# Fitting a nanobody to the plasmid-encoded fimbriae regulatory protein

The site on the plasmid-encoded fimbriae regulatory protein of Enterobacteriaceae posed a problem of mixed chemistry. Its helices and neighbouring loops offered valine, isoleucine and leucine side chains, which favor being covered. Beside them lay a glutamate, small polar side chains and exposed backbone, which are costly to remove from water unless they gain new partners. A binder had to accommodate both kinds of surface.

The target sequence was: MSESIVTKIISIVQERQNMDDGAPVKTRDIADAAGLSIYQVRLYLEQLHDVGVLEKVNAGKGVPGLWRLL

The starting nanobody, 119 residues long, was: ELQLVESGGGLVQAGGSLTVSCAASGFTLSTYFMGWSRQAPGKERELVAAINPDGATLYADTVKGRFTISRDNAKNTLYLQMNSLKPEDTAMYYCAKPSSPGDYILAYWGQGTQVTVSG

Modelled complex:
């Protein structure tokens, strides 16, 4: 598991939440900022979710996936 | 003063087992997201295992089912049990911690302990 990619993703989520009063961050916004495809980023986000680093904020069917640091 | 001191590395035959340890001082290990990283020559450092304060664990796919991260809070020590070792596991192994509790960005690494898998 690339440590540099993990660090980049966590930093992006943290920075976005700091700027936006803790609001959860879209998968697309993380992917764009990290320079990765949505597919690549989602694999990392799911693993970080499984370990309890990220909360997955699912707003229902058809709503983009949102992520928040725990 | 904060310290992370890895030990227990060595030469082991393929298929063998080894446990590396990280003695932490100057902070309470159990309040941090802690990781084991490894770096082979000519490769970037990679995260192989991590443990959250609540005990949840993360493993890289390349080591899942073979490696086990654990900690002993009374000894303030982090462990990595490595089973079914392969030559590809040859690397310097580092204990890693974030700057603060509740942070997940790894910022400090110890000196490392060398694991060499022959065979």
């Amino acid at each position: 598991m690339s440590e540099s990619i993990v660090t980049k993703i966590i930093s992006i989520v943290q920075e976005r939440q700091n700027m936006d009063d803790g609001a959860p961050v879209k998968t697309r916004d993380i992917a764009d900022a990290a320079g990765l495809s949505i597919y690549q980023v989602r694999l990392y986000l799911e693993q970080l979710h499984d370990v309890g680093v990220l909360e997955k904020v699912n707003a229902g069917k058809g709503v983009p996936g949102l992520w928040r640091l725990l | 003063e904060l310290q992370l001191v890895e030990s227990g590395g060595g030469l082991v035959q393929a298929g063998g087992s080894l446990t590396v340890s990280c003695a932490a001082s100057g902070f309470t290990l159990s309040t941090y997201f802690m990781g084991w990283s490894r770096q082979a020559p000519g490769k970037e450092r990679e995260l192989v295992a991590a443990i959250n304060p609540d005990g949840a664990t993360l493993y890289a796919d390349t080591v899942k089912g073979r490696f086990t991260i654990s900690r002993d809070n009374a000894k303030n020590t982090l462990y990595l049990q490595m089973n079914s070792l392969k030559p590809e596991d040859t690397a310097m192994y580092y204990c890693a911690k974030p700057s603060s509790p509740g942070d997940y960005i790894l910022a400090y690494w110890g000196q490392g302990t060398q694991v060499t898998v022959s065979g």

Residues are numbered sequentially along each chain, without an antibody numbering scheme. All structures and binding effects described here were predicted by a model, and none was measured in an experiment.

In the starting complex, all three of the binder's variable loops (CDRs) reached the target. F33 of CDR1 and N52, A56 and L58 of CDR2 gathered around target V51, while Y104, I105 and L106 of CDR3 lay along the target's first helix. The framework met the start of the target chain: binder R45 formed a salt bridge with target E3, binder S37 and W109 hydrogen-bonded to that same glutamate, and binder L47 made a backbone hydrogen bond with target M1.

## CDR3 and the target's first helix

Step 1 combined Y59->D in CDR2 with G102->D and Y104->R in CDR3, and the model estimated that this set diminished binding. Binder Y104 had rested against target I10 and V53, whereas Y59 had only grazed target Q47 and G102 had no lasting contact. The variant could not be placed confidently on the target, so its new contacts were unknown. Putting a charged arginine beside two hydrocarbon side chains was a plausible cost, but its effect could not be separated from those of the aspartates.

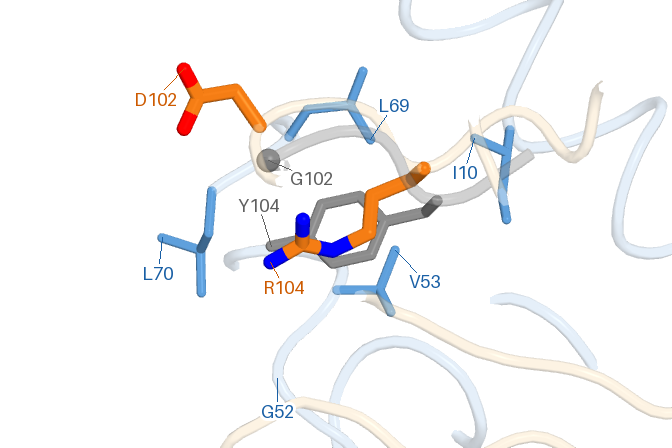
Binder changes Y104->R and G102->D are shown with target I10, V53 and L69, with old side chains in gray, new ones in orange and target residues in blue. Throughout, dashed lines are the polar contacts of just the one model drawn; a bond that most other predictions lack is treated as absent in the text.

With I105->T built into CDR3 in step 2, the nanobody was predicted to be a looser partner than the starting design. The isoleucine had lain across target T7, I10 and S11, on one face of the helix; no reliable arrangement emerged for the threonine variant. Threonine keeps isoleucine's branched shape but is shorter and carries a hydroxyl, so it probably offered too little nonpolar surface to cover this face.

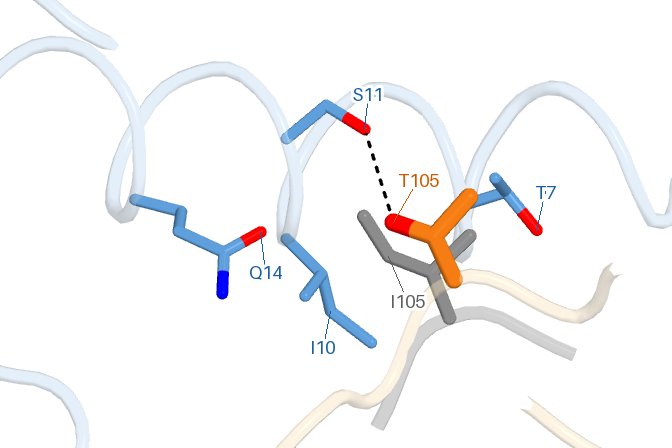
Binder change I105->T is shown beside target T7, I10, S11 and Q14.

Step 3 evaluated Y104->N alone, and this binder was computed to bind more weakly than the best design so far. The tyrosine had spanned target I10 and V53, residues far apart in sequence but close in the fold. Asparagine is small and polar and seemed ill suited to covering both, although the modelled complex was too uncertain to show where it went.

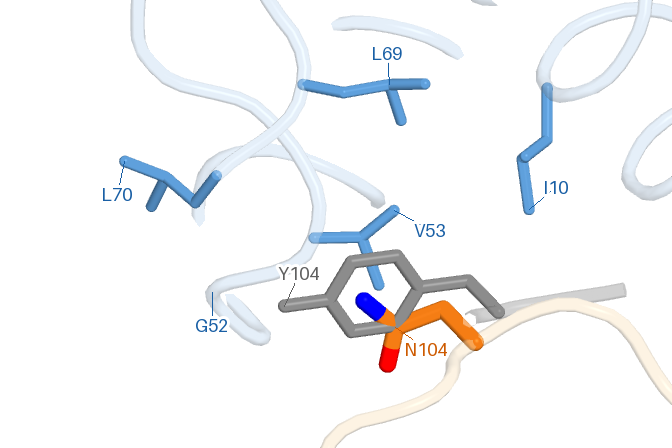
Binder change Y104->N is shown with target I10, G52, V53, L69 and L70.

For step 4, the model estimated that D54->K in CDR2, together with S99->A and I105->T in CDR3, reduced binding. Neither binder D54 nor S99 had touched the target consistently, while I105 had covered target T7, I10 and S11. The variant had no dependable placement. Since I105->T had already been unfavorable alone, the simplest reading was that its companions failed to make up for it.

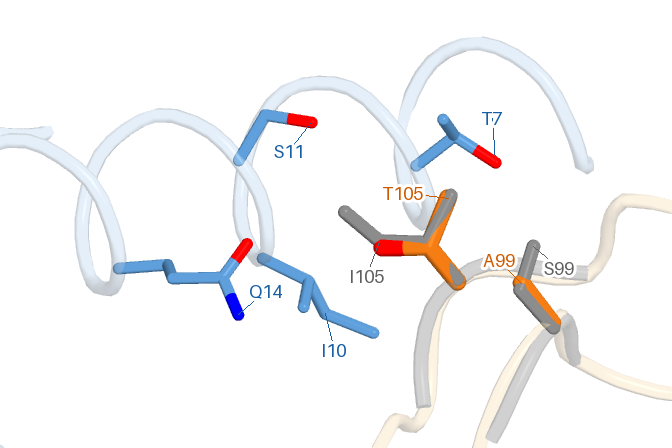
Binder changes I105->T and S99->A are overlaid on the earlier design's pose, near target T7, I10, S11 and Q14.

When Y104->I was introduced in step 5, the target was expected to find the nanobody a looser partner. The model gave no trustworthy picture of what replaced the tyrosine's contacts with target I10 and V53. Because isoleucine is hydrophobic, the result suggested that nonpolar character alone was insufficient here. The reach or flat face of the ring, or perhaps its hydroxyl, may also have mattered.

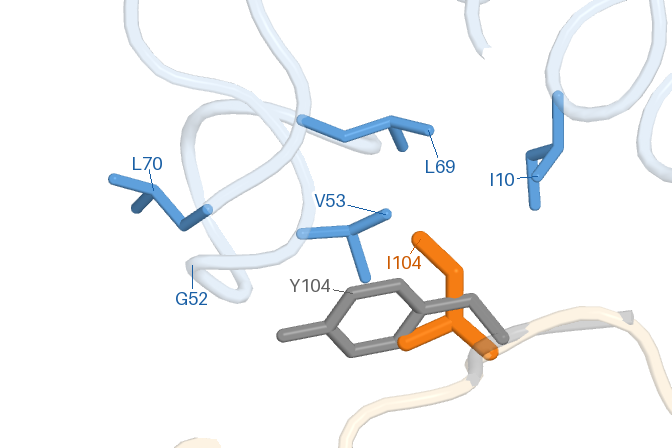
Binder change Y104->I is superimposed on the earlier design's pose, with target I10, V53 and L69.

## CDR2 at target V51 and CDR3 at target E3

Step 6 tested A56->G in CDR2, and predicted binding was weaker than for the starting design, still the best so far. The alanine's methyl group had sat against target V51. Glycine removes that group and makes the backbone more flexible, and either effect could have been costly. With the variant's position unresolved, the two could not be told apart.

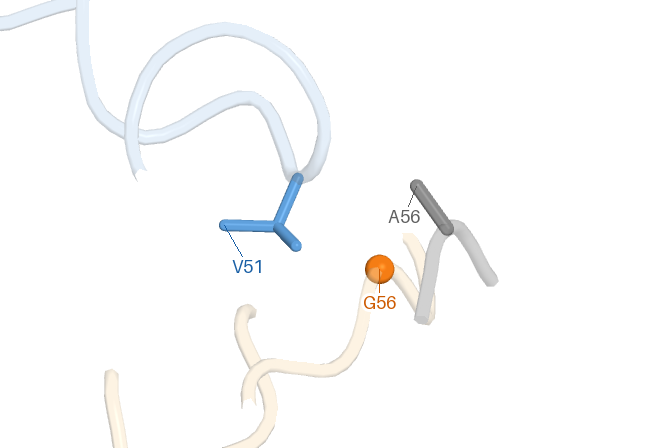
Binder change A56->G is shown next to target V51.

Step 7 brought together N52->Y in CDR2 and G102->V and D103->M in CDR3, which by the model's estimate lowered binding. Binder N52 had hydrogen-bonded to the backbone of target V51 and G52, while the two CDR3 residues had no stable partners. No convincing complex was found for the variant. A compact amide suits exposed backbone at the end of a helix, and a bulky tyrosine would probably struggle to reproduce that geometry, though this step did not isolate it.

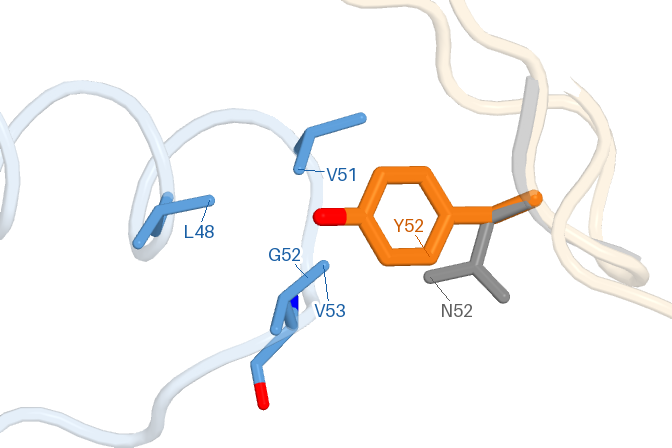
Binder change N52->Y is laid onto the earlier design's pose, beside target L48, V51, G52 and V53.

With G102->Y, D103->P and L106->I engineered into CDR3 in step 8, the nanobody was modelled as a looser partner. Of the original residues, only L106 had steadily touched the target, at E3, and the new contacts could not be assigned. Losing a glycine and gaining a proline both restrict a backbone, so the loop may have been reshaped just ahead of binder Y104 and I105. The leucine replacement could also have contributed.

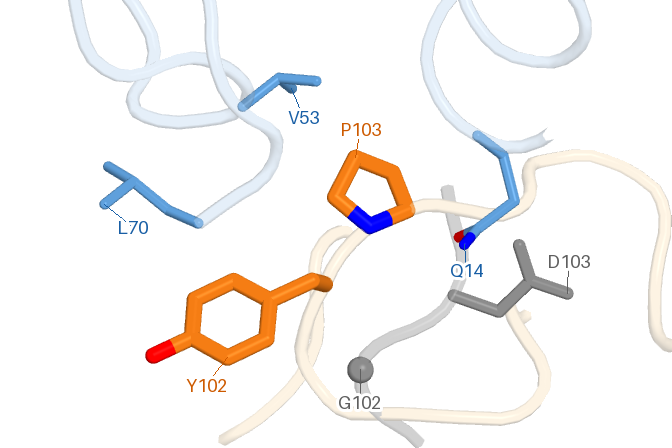
Binder changes G102->Y and D103->P are shown with target Q14, V53 and L70.

Step 9 evaluated L106->I by itself, and the binder was predicted to hold the target more weakly than the best design so far. Leucine had leaned on target E3, whereas the isoleucine variant settled into no clear position. The two residues are isomers, but isoleucine branches next to the backbone, which may have crowded this part of the loop. The preceding result therefore could not be blamed on the tyrosine or proline alone.

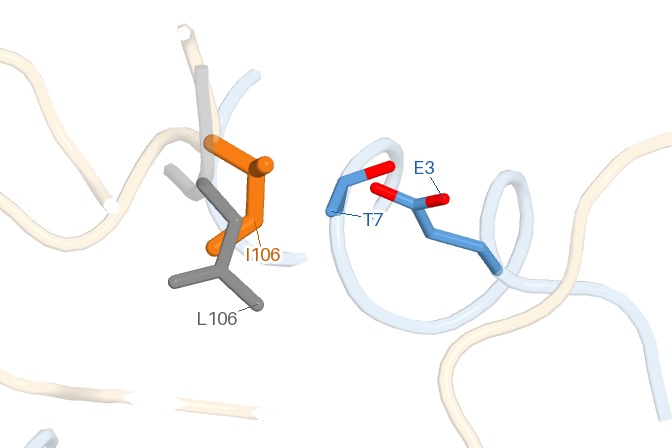
Binder change L106->I is shown near target E3 and T7.

In step 10, the model estimated that L58->I in CDR2, with Y104->M and L106->R in CDR3, weakened binding. All three original residues had been in contact: L58 with target M1, Q47, L48 and V51, Y104 with target I10 and V53, and L106 with target E3. An arginine might in principle pair with that glutamate, but there was no reliable structure to support this. Disturbing several fitted side chains at once was a likely explanation.

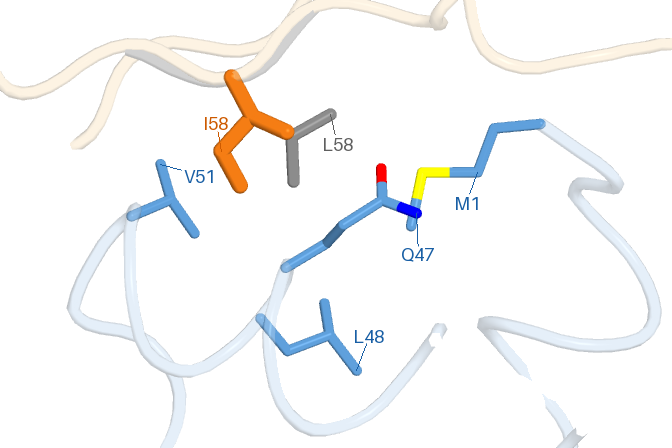
Binder change L58->I is overlaid on the earlier design's pose, among target M1, Q47, L48 and V51.

Given only D54->K in step 11, the nanobody was expected to be a looser partner, and the starting design remained the best so far. This CDR2 aspartate had made no persistent contact, and the lysine variant could not be positioned with confidence, so contacts did not explain the result. Reversing a charge can affect loop shape or longer-range electrostatics, but neither was demonstrated.

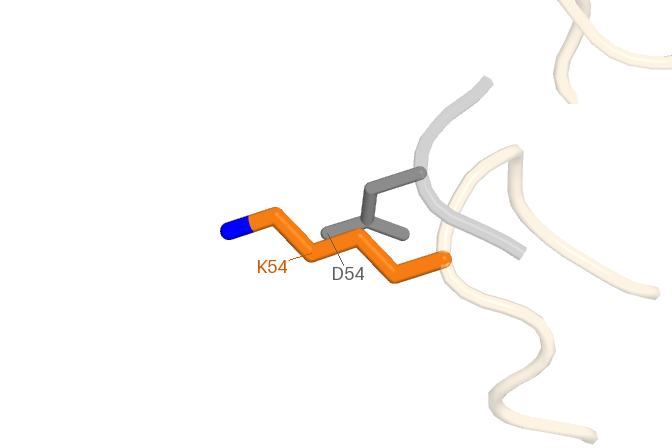
Binder change D54->K is shown, with no target residue near enough to be drawn.

Step 12 evaluated A56->R in CDR2 with L106->F and A107->D in CDR3, and this binder was predicted to bind far more strongly than the best design so far. R56 lay against target V51 as the alanine had, plausibly using the hydrocarbon stretch of its side chain. F106 only brushed target E3, and position 107 had no regular contact before or after. Binder W109 also stopped packing against target E3.

These contacts did not account for so large a gain. A better-supported CDR3 shape or a more favorable charge distribution was possible, but no single change could take the credit. All three were carried forward.

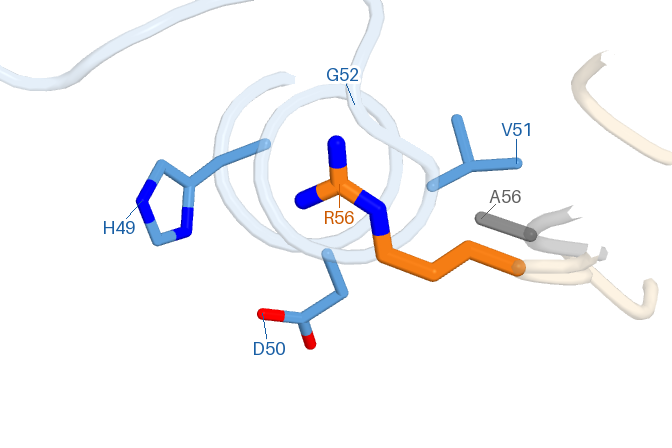
Binder change A56->R is shown with target H49, D50, V51 and G52.

## The loops around target V51 and V53

Step 13 added F33->M in CDR1 and T57->W and L58->S in CDR2 to that design, and the model estimated that binding fell sharply. Binder F33 had covered target V51 and V53, L58 had nestled against target M1, Q47 and V51, and T57 had scarcely reached V51. The variant's placement was uncertain. Exchanging a ring for a flexible chain and a leucine for a small polar serine probably stripped away hydrophobic cover, although the bulky tryptophan could have interfered too.

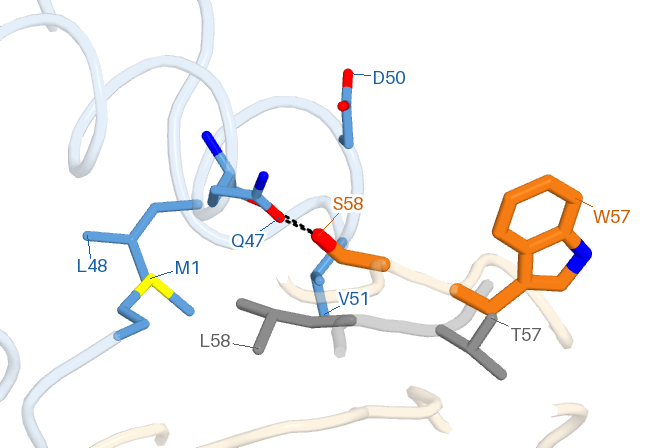
Binder changes L58->S and T57->W are shown beside target M1, Q47, L48, D50 and V51.

With D103->E built into CDR3 in step 14, the nanobody was predicted to be a tighter partner than the best design so far. Neither aspartate nor glutamate held a steady contact with the target, so the gain had no direct explanation at the interface. The extra methylene preserved the charge while letting it sit farther from the backbone, which may have suited the loop. This change was kept alongside the three from step 12.

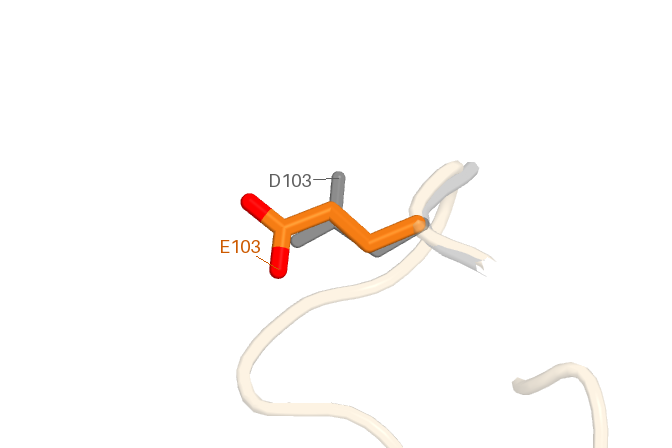
Binder change D103->E is shown, with no target residue close enough to appear.

Step 15 tested F33->Y in CDR1, and computed binding was far weaker than for the updated best design. The tyrosine still lay against target V51 and V53, just as the phenylalanine had, so the contacts alone did not reveal the cause. The only chemical difference was a hydroxyl. It may have crowded the valines or been shielded from water without gaining a hydrogen-bond partner, a common way for a conservative change to become expensive.

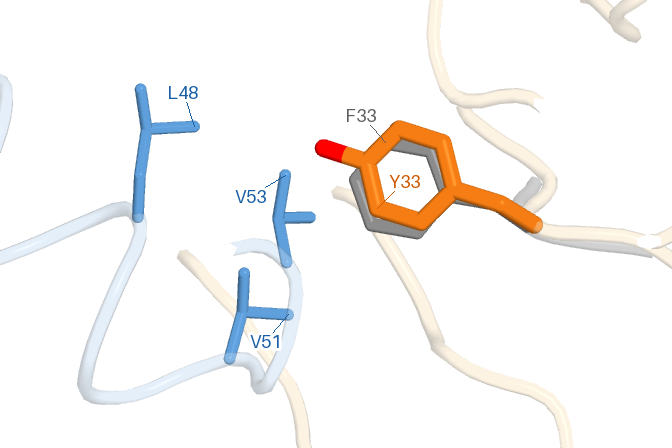
Binder change F33->Y is shown against target L48, V51 and V53.

For step 16, the model estimated that Y104->T in CDR3 greatly diminished binding. In the best design so far, the tyrosine touched target L69 as well as I10 and V53, and it hydrogen-bonded to the backbone of target L70. The threonine variant yielded no credible complex. Threonine also has a hydroxyl, but it was probably too short to span this surface. Together with the asparagine and isoleucine results, this pointed to a need for tyrosine's size and shape.

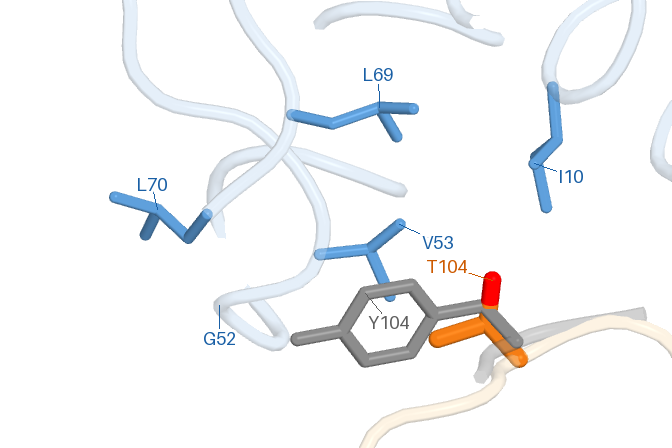
Binder change Y104->T is shown with target I10, G52, V53, L69 and L70.

When T31->D in CDR1, R56->M in CDR2 and D107->A in CDR3 were introduced in step 17, the target was expected to find the nanobody a much looser partner. Binder R56 had rested on target V51, while T31 and D107 had lacked consistent contacts, and the variant's own contacts could not be established. Methionine could in principle cover a valine, so the loss may have involved charge, which was altered at all three positions. Their separate contributions remained unknown, and none of these changes was kept.

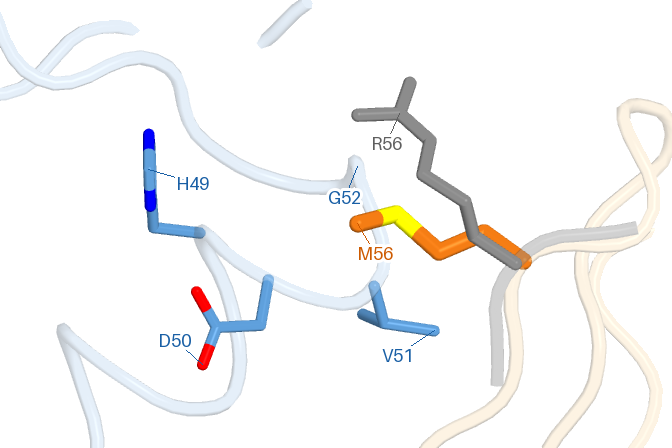
Binder change R56->M is superimposed on the earlier design's pose, near target H49, D50, V51 and G52.

## The whole interface

The best design overall came from step 14 and carried A56->R, D103->E, L106->F and A107->D. It was predicted to bind far better than the starting nanobody, and its interface was modelled with confidence.

Its sequence was: ELQLVESGGGLVQAGGSLTVSCAASGFTLSTYFMGWSRQAPGKERELVAAINPDGRTLYADTVKGRFTISRDNAKNTLYLQMNSLKPEDTAMYYCAKPSSPGEYIFDYWGQGTQVTVSG

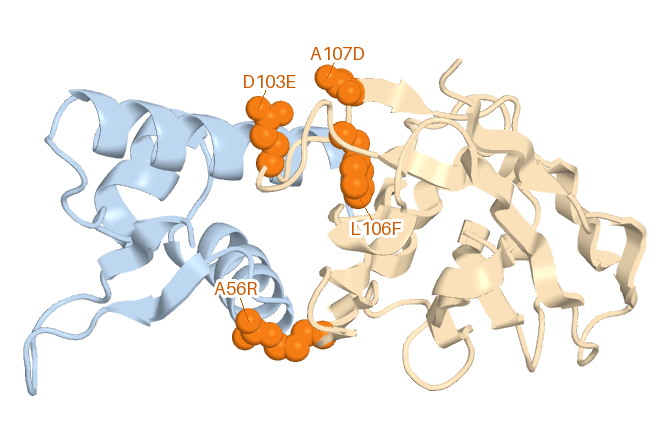
The whole final complex is shown with the target in pale blue, the binder in pale orange and the side chains that differ from the start as orange spheres.

In this complex the framework supplied much of the polar recognition. Binder S37 and R45 engaged target E3, binder E44 hydrogen-bonded to target S4, and binder E46, L47 and A60 held target M1. These positions were never varied, so their importance rested on the modelled structure alone.

In the loops, the predictions favored closely fitted nonpolar cover: phenylalanine at binder position 33 over target V51 and V53, tyrosine at 104 across target I10, V53 and L69, and isoleucine at 105 along the first helix. They also supported keeping leucine at 58 and a backbone-binding asparagine at 52, although those were changed only in combination. Binder R56, F106 and D107 were favored as a set, and glutamate was preferred to aspartate at 103.

The predictions argued against a ring hydroxyl at binder position 33, smaller side chains at 104, threonine at 105, glycine at 56, isoleucine at 106 and lysine at 54. Overall, they favored a binder that preserved its central hydrophobic contacts and was adjusted around their edges, where even residues without a steady contact could shift the expected binding in either direction.